Scientist: A tryptophan stands out on the helical surface of our target, the bacterial flagellar protein FlbT.

The target sequence is: MALKIRLKPHERLIVGGAVVTNGDTKCDLVIENEVPVLRDKDILREKDADTPARRVYFIIQLMYVDGKDAVEKHDIYWSLVKDLVEAAPRTAETLAEISSLIIEGKYYPALKQAKKLIKYEGEVMGYVRRDQCLQTNDKVYLIGKGA

The starting minibinder, 94 residues long, is: SIEKELEKKLDKMGKDLIKEFIDILKEKGLIDKKKEKETRKELQKKAKEHKKKIMKIHRKAKNEGLANQVVEFLEVLFEGLLLQDMNDIYEELQ

Modelled complex:
Amino acid sequence: MALKIRLKPHERLIVGGAVVTNGDTKCDLVIENEVPVLRDKDILREKDADTPARRVYFIIQLMYVDGKDAVEKHDIYWSLVKDLVEAAPRTAETLAEISSLIIEGKYYPALKQAKKLIKYEGEVMGYVRRDQCLQTNDKVYLIGKGA
Amino acid sequence: SIEKELEKKLDKMGKDLIKEFIDILKEKGLIDKKKEKETRKELQKKAKEHKKKIMKIHRKAKNEGLANQVVEFLEVLFEGLLLQDMNDIYEELQ
């Protein structure tokens, strides 16, 4: 089952674990067998995985593109998710959905859901810049501790 | 079993969290007796739904040989889900 991909000049593609960068002119690629494929717009560089949500996306990206050793990265994933839920409980629903997919080895669907985390985080970062973060007290005032 | 212990822990966590939340709302004067009953019932239903979801995830993890490894993680997820509901209720009462 062949996949046809058109690449813009200088567009990147991850295919079968290899990183490919197109040259100066647009081109068409045909990928003749099933391998993990990730288009330029969906690729997060390691250096850009500098926020909690982006680190979650990045580790899932690695599980997807390097499939044979994906399970070894699960411990890293669990740790990142635990920290994120504790810091931002509102992420719990999305992270539960992602985690169920990770457990089943469905890494590409998990990666698509993880984009929601990055979007949410971007919205929260906008509020932080404006209002000076409501930081460590993001939990509801359950025990009378507003601080 | 690990599954049974997790389920017991989630039941206790849910019960304790709901009690603490209701006590806070009463101390702040945000609910009366009628609203207290309605809020407790709603949160108990939500906690049950979240527990079911968490236990389904645990069953999948058990089938993959990860039953023990995900326990702490699933407890954190459960707490986050229920706190999200409580936060929503709190905001509505403000």

Colleague: Every structure and outcome we discuss is a computed prediction, and none is an experimental measurement.

Scientist: How does the replacement I57V, in the binder's second helix, compare with the start?

Colleague: It ranks worse. I57 rests against the target's A96, whereas valine, one carbon smaller, loses that contact and only grazes the target's I103.

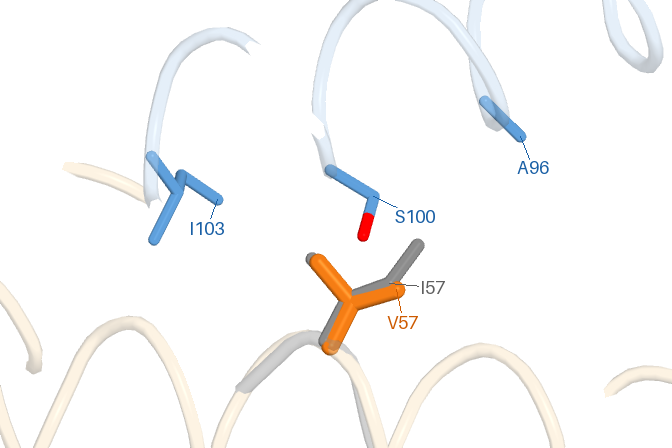
I57V near target A96, S100 and I103, with the old side chain gray, the new one orange and target residues blue. In every panel, a dashed line is a polar contact in that particular model; a bond that most other predictions lack is treated as absent in the text.

Scientist: And I57T, at the same position?

Colleague: That scores level with the start, which remains the current lead. Threonine also trades target A96 for a faint touch on I103, and binder K53 loses its salt bridge to target E93. The contacts don't explain why it fares better than valine.

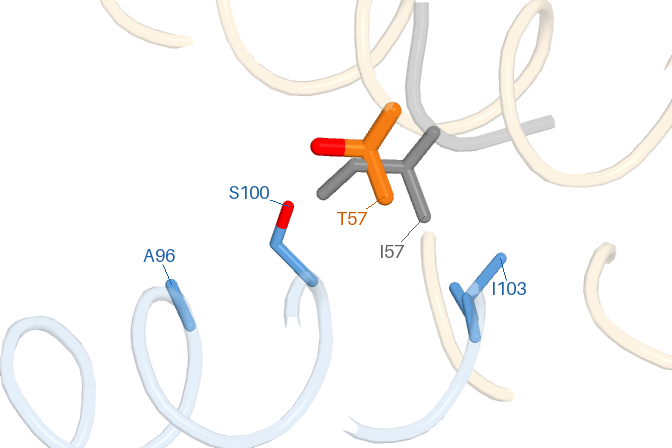
I57T beside target A96, S100 and I103.

Scientist: What does K60T do, a turn further along?

Colleague: The ranking hardly moves, so lysine stays. K60 hydrogen-bonds to target S100 and forms a salt bridge with E104. Threonine only rests against E104, while binder F73 gains contact with target Y77. Those polar links appear dispensable.

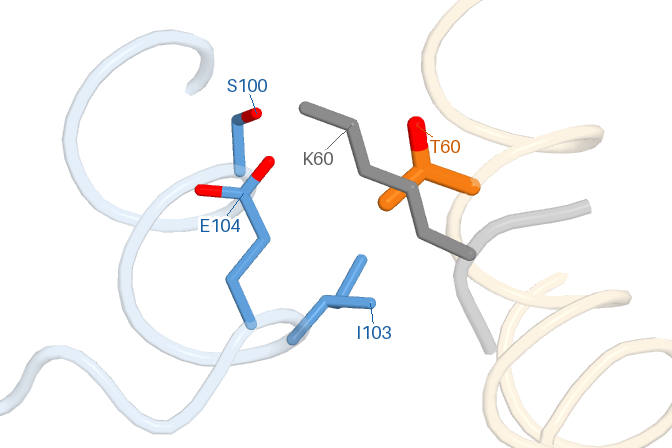
K60T with target S100, I103 and E104.

Scientist: Suppose a step pairs E64D in the second helix with L81A in the third.

Colleague: It scores far below the current lead. E64 lies against target I103, and L81 against target A92 and E93. With both shortened, the binder has no reliable placement. Lost packing is a plausible cause, but neither replacement is isolated.

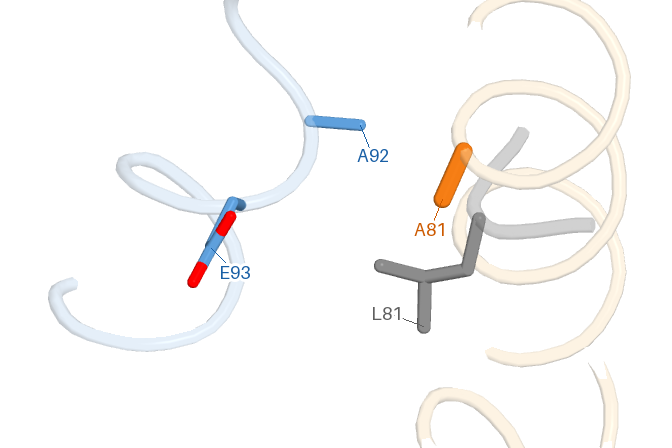
L81A next to target A92 and E93.

Scientist: What about L81E with Q84I, both in the third helix?

Colleague: The predicted effect is strongly negative. L81 covers target A92 and E93, and Q84 meets target R90, but the variant's position is uncertain. A glutamate facing E93 could be repelled, although the branched, nonpolar isoleucine may also suit its surroundings poorly.

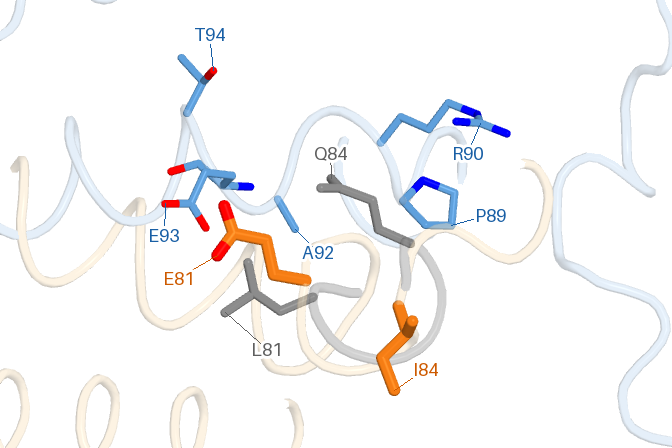
L81E and Q84I, laid onto the earlier design's pose, near target P89, R90, A92 and E93.

Scientist: How does E72W fare, earlier in that helix?

Colleague: It scores below the current lead. E72 lies along target K82 and forms a salt bridge with it. Tryptophan finds no lasting partner, though binder F73 picks up target Y77. A bulky ring with nothing to settle against may be a poor fit here.

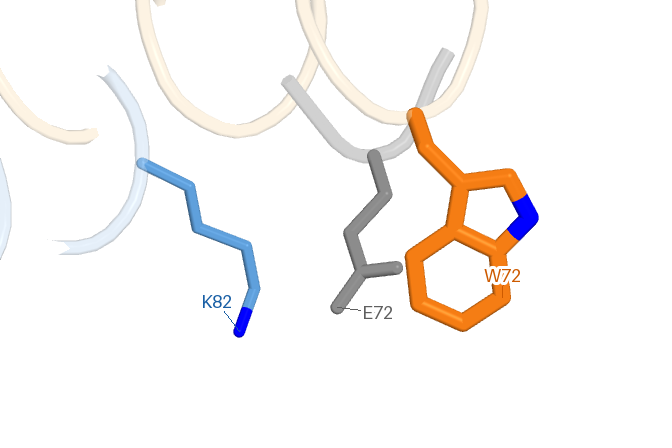
E72W and target K82.

Scientist: And G80D, in the middle of the third helix?

Colleague: That ranks worse. Glycine lightly touches target V85, P89 and A92, and with aspartate no dependable arrangement emerges. I infer that this nonpolar patch has little room for a side chain, particularly a charged one.

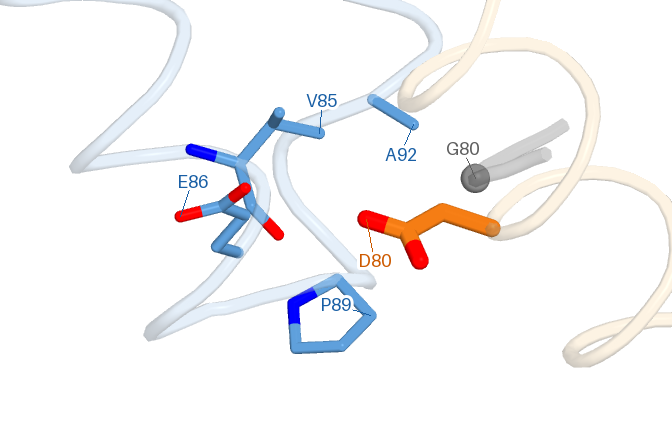
G80D among target V85, E86, P89 and A92.

Scientist: What happens when I57V is combined with Y90R, near the binder's C-terminus?

Colleague: The predicted effect is negative. Y90 sits against target V140, while arginine hydrogen-bonds to the backbone of target Q132. Valine again loses target A96. The binder shifts, its Q84 gaining a hydrogen bond to the backbone of target R90 and its I24 leaving target I143. Since I57V alone also ranks worse, we can't blame the arginine.

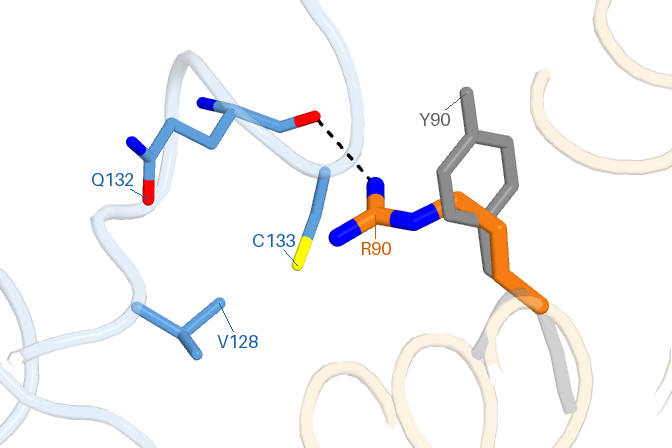
Y90R, with the old binder laid onto the new pose, near target V128, Q132 and C133.

Scientist: How about K60T together with its neighbour A61I?

Colleague: The pair ranks far worse. K60 engages target S100 and E104, and A61 nestles against target I103, but the variant cannot be placed with confidence. Because K60T alone is neutral, suspicion falls on A61I, at least in this combination. Isoleucine may be too large for a space that suits a methyl group.

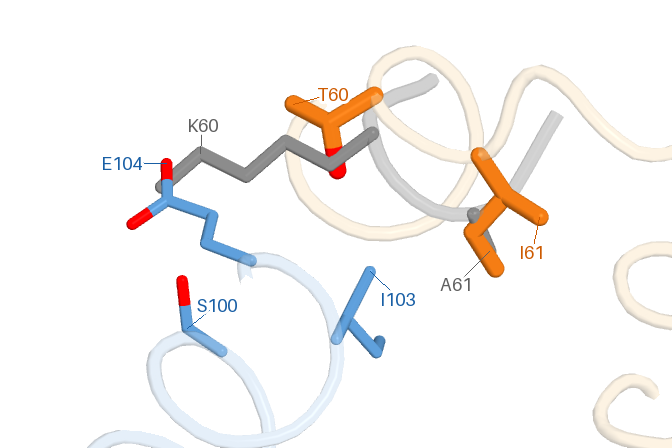
K60T and A61I, laid onto the earlier design's pose, by target S100, I103 and E104.

Scientist: What does E91D do, at the end of the third helix?

Colleague: It scores above the start and becomes the current lead. Both glutamate and aspartate form a salt bridge with target R90, so the contacts don't account for the gain. Possibly the shorter side chain gives up less freedom when it pairs.

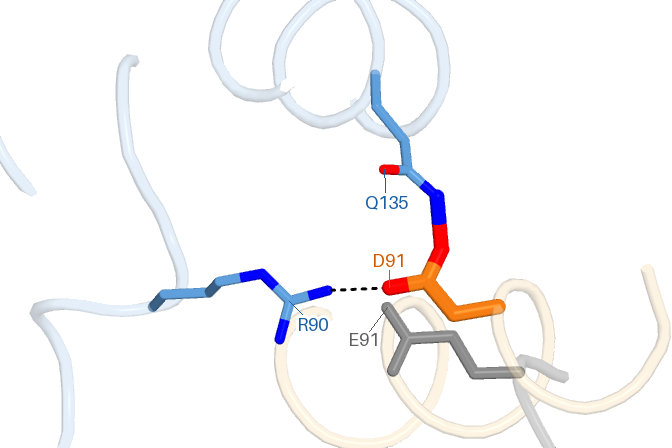
E91D with target R90 and Q135.

Scientist: With D91 carried forward, how does E72D compare?

Colleague: It comes out about even, and E72 stays. The salt bridge to target K82 dwindles to a glancing contact, while binder N87 gains packing against target V140. That bridge seems optional, so its loss alone probably doesn't explain the E72W result.

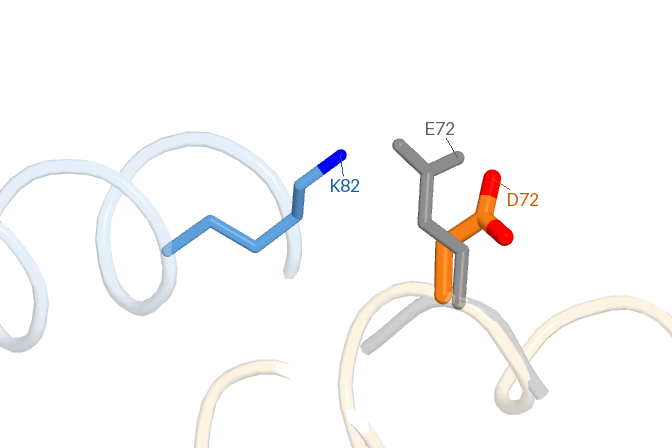
E72D beside target K82.

Scientist: Take K60V in the second helix with L77D in the third.

Colleague: This step falls far below the current lead. K60 has its polar links to target S100 and E104, and L77 presses against target L95 and A96. The variant has no trustworthy pose. Burying a charge in place of leucine is the likelier problem, since position 60 tolerates threonine, but neither replacement appears alone.

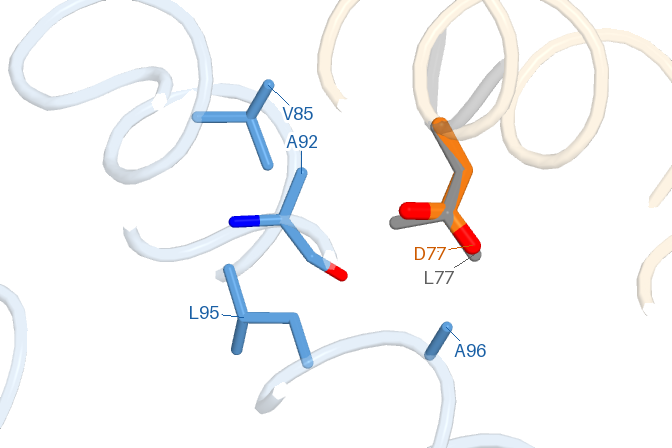
L77D near target V85, A92, L95 and A96.

Scientist: And two phenylalanines in the third helix, G80F and L83F?

Colleague: Their predicted effect is large and negative. G80 skims target V85, P89 and A92, and L83 contacts target P89 and I143. With both rings, the docking becomes uncertain. Crowding at position 80 would agree with G80D, though L83F may contribute.

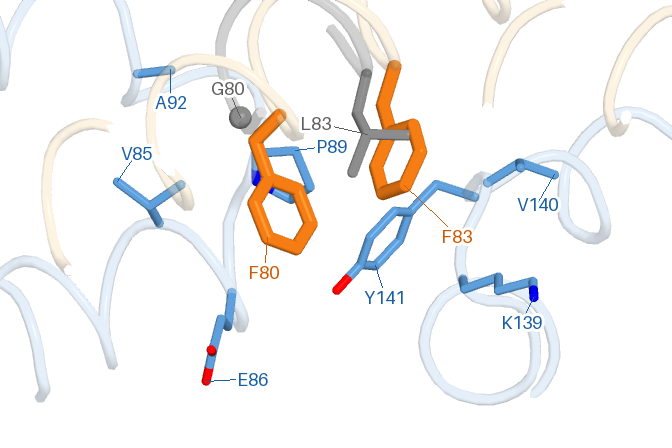
G80F and L83F with target V85, P89, A92, V140 and Y141.

Scientist: What comes of Q84N, in the same helix?

Colleague: It ranks far better and joins D91 in the current lead. Glutamine simply leans on target R90. Asparagine keeps that contact, adds target P89 and hydrogen-bonds to its backbone, which suggests that the shorter side chain positions its amide well. Elsewhere, binder F73 gains target L95, while binder L83 leaves P89 and D91 loses its bridge to R90.

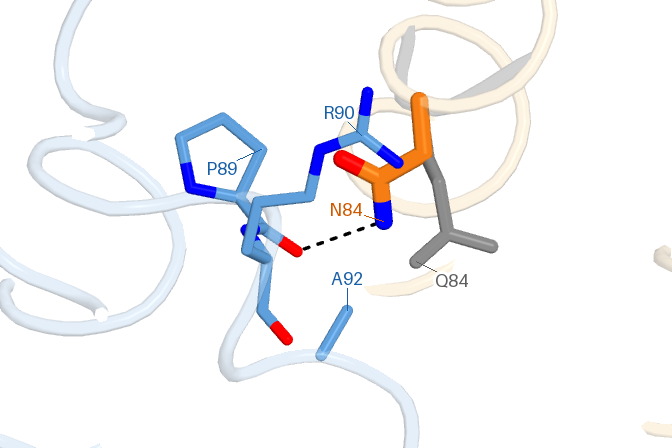
Q84N, with the old binder laid onto the new pose, near target P89, R90 and A92.

Scientist: From there, what about V76A with N87T, also in the third helix?

Colleague: The predicted effect is positive, and both are carried forward. V76 touches target K82, V85 and E86, of which alanine keeps only E86. N87 brushes target R90 and C133, while threonine brushes R90, Y141 and K145. The binder shifts, bringing its F73 onto target V85 and its L83 onto target V140. That resettling may be the benefit, but neither replacement can take sole credit.

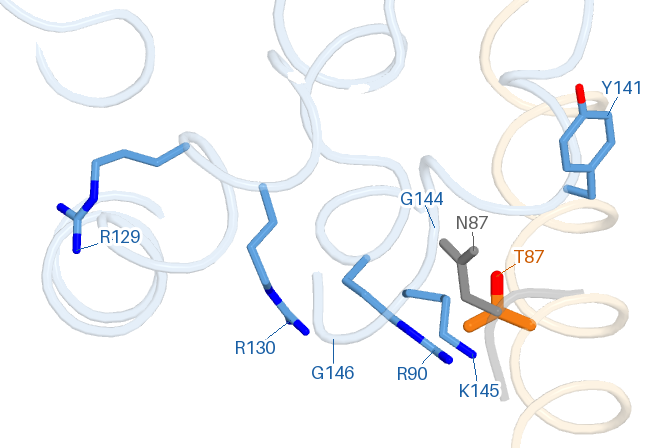
N87T near target R90, Y141 and K145.

Scientist: How does T87S compare with that design?

Colleague: There is no real change in rank, so threonine remains. Its light contacts give way to equally light ones between serine and target R90 and V140. The pose moves and binder L83 loses V140, so neither that packing nor threonine's methyl group looks essential.

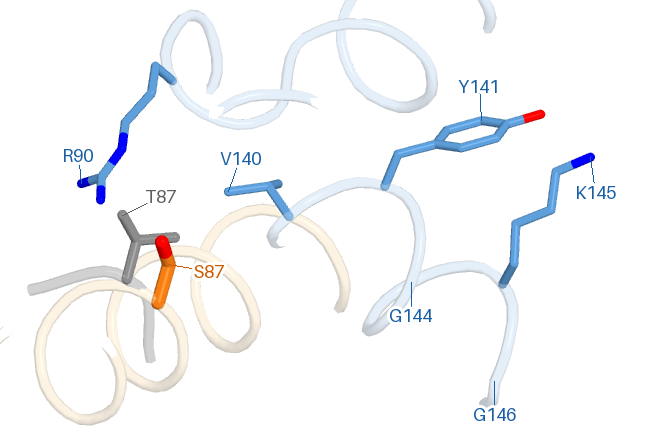
T87S with target R90, V140, Y141 and K145.

Scientist: And F73D, toward the start of the third helix?

Colleague: It scores far below the current lead. F73 fits among target W78, V81, K82, V85, L95 and S99, whereas aspartate reaches only W78. The binder shifts, and its E72, A76 and L83 lose their packing. New contacts from binder L77 to target L95, and from binder N84 to the backbone of target R90, don't make up for it. A small charged group presumably cannot fill this largely hydrophobic pocket.

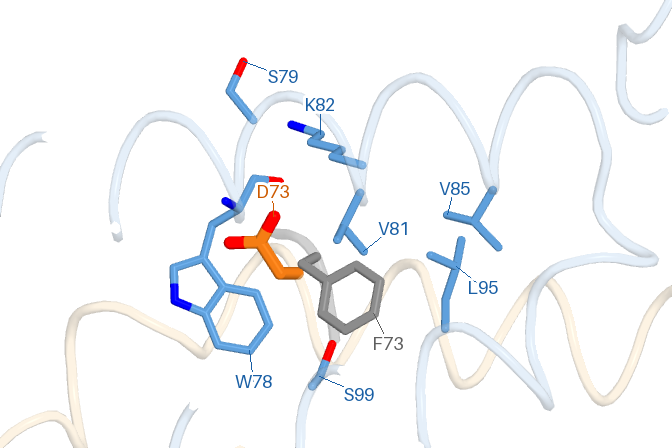
F73D among target W78, V81, K82, V85, L95 and S99.

Scientist: Which design ranks best overall?

Colleague: The one carrying V76A, Q84N, N87T and E91D. It scores far above the start, and its interface is predicted with confidence.

Its sequence is: SIEKELEKKLDKMGKDLIKEFIDILKEKGLIDKKKEKETRKELQKKAKEHKKKIMKIHRKAKNEGLANQVVEFLEALFEGLLLNDMTDIYDELQ

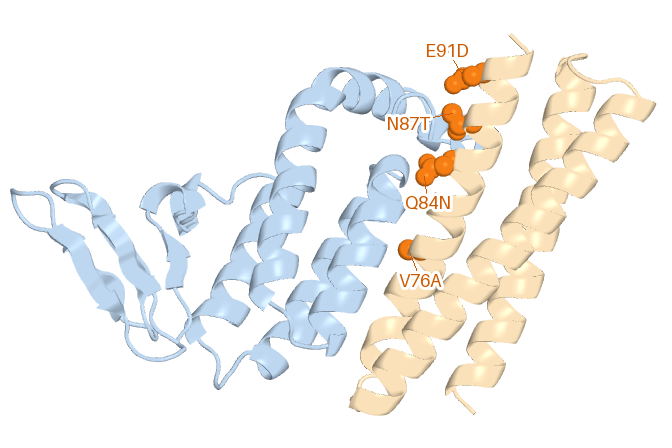
The whole final complex, with the target pale blue, the binder pale orange and the side chains that differ from the start as orange spheres.

Scientist: So what does this target want from a binder?

Colleague: The predictions favor a hydrophobic face on the binder's third helix, with F73 in the pocket beside target W78, and leucines at 77 and 81 over target A92, E93 and A96. They favor asparagine at 84, bonding to the backbone of target P89. Where the proteins come close, small binder residues are preferred: G80, probably A61, and A76 as introduced alongside T87.

Around that core, binder K53, K60, D88 and D91 pair with target E93, E104, R90 and K145, respectively. Aspartate ranks above glutamate at 91, while position 60 tolerates threonine, 72 either acid, and 87 serine. The predictions argue against aspartate at 73 or 80, tryptophan at 72 and valine at 57. Less certainly, since the evidence comes from paired replacements, they also disfavor acids at 77 or 81, alanine at 81, and bulk at 61 or 80.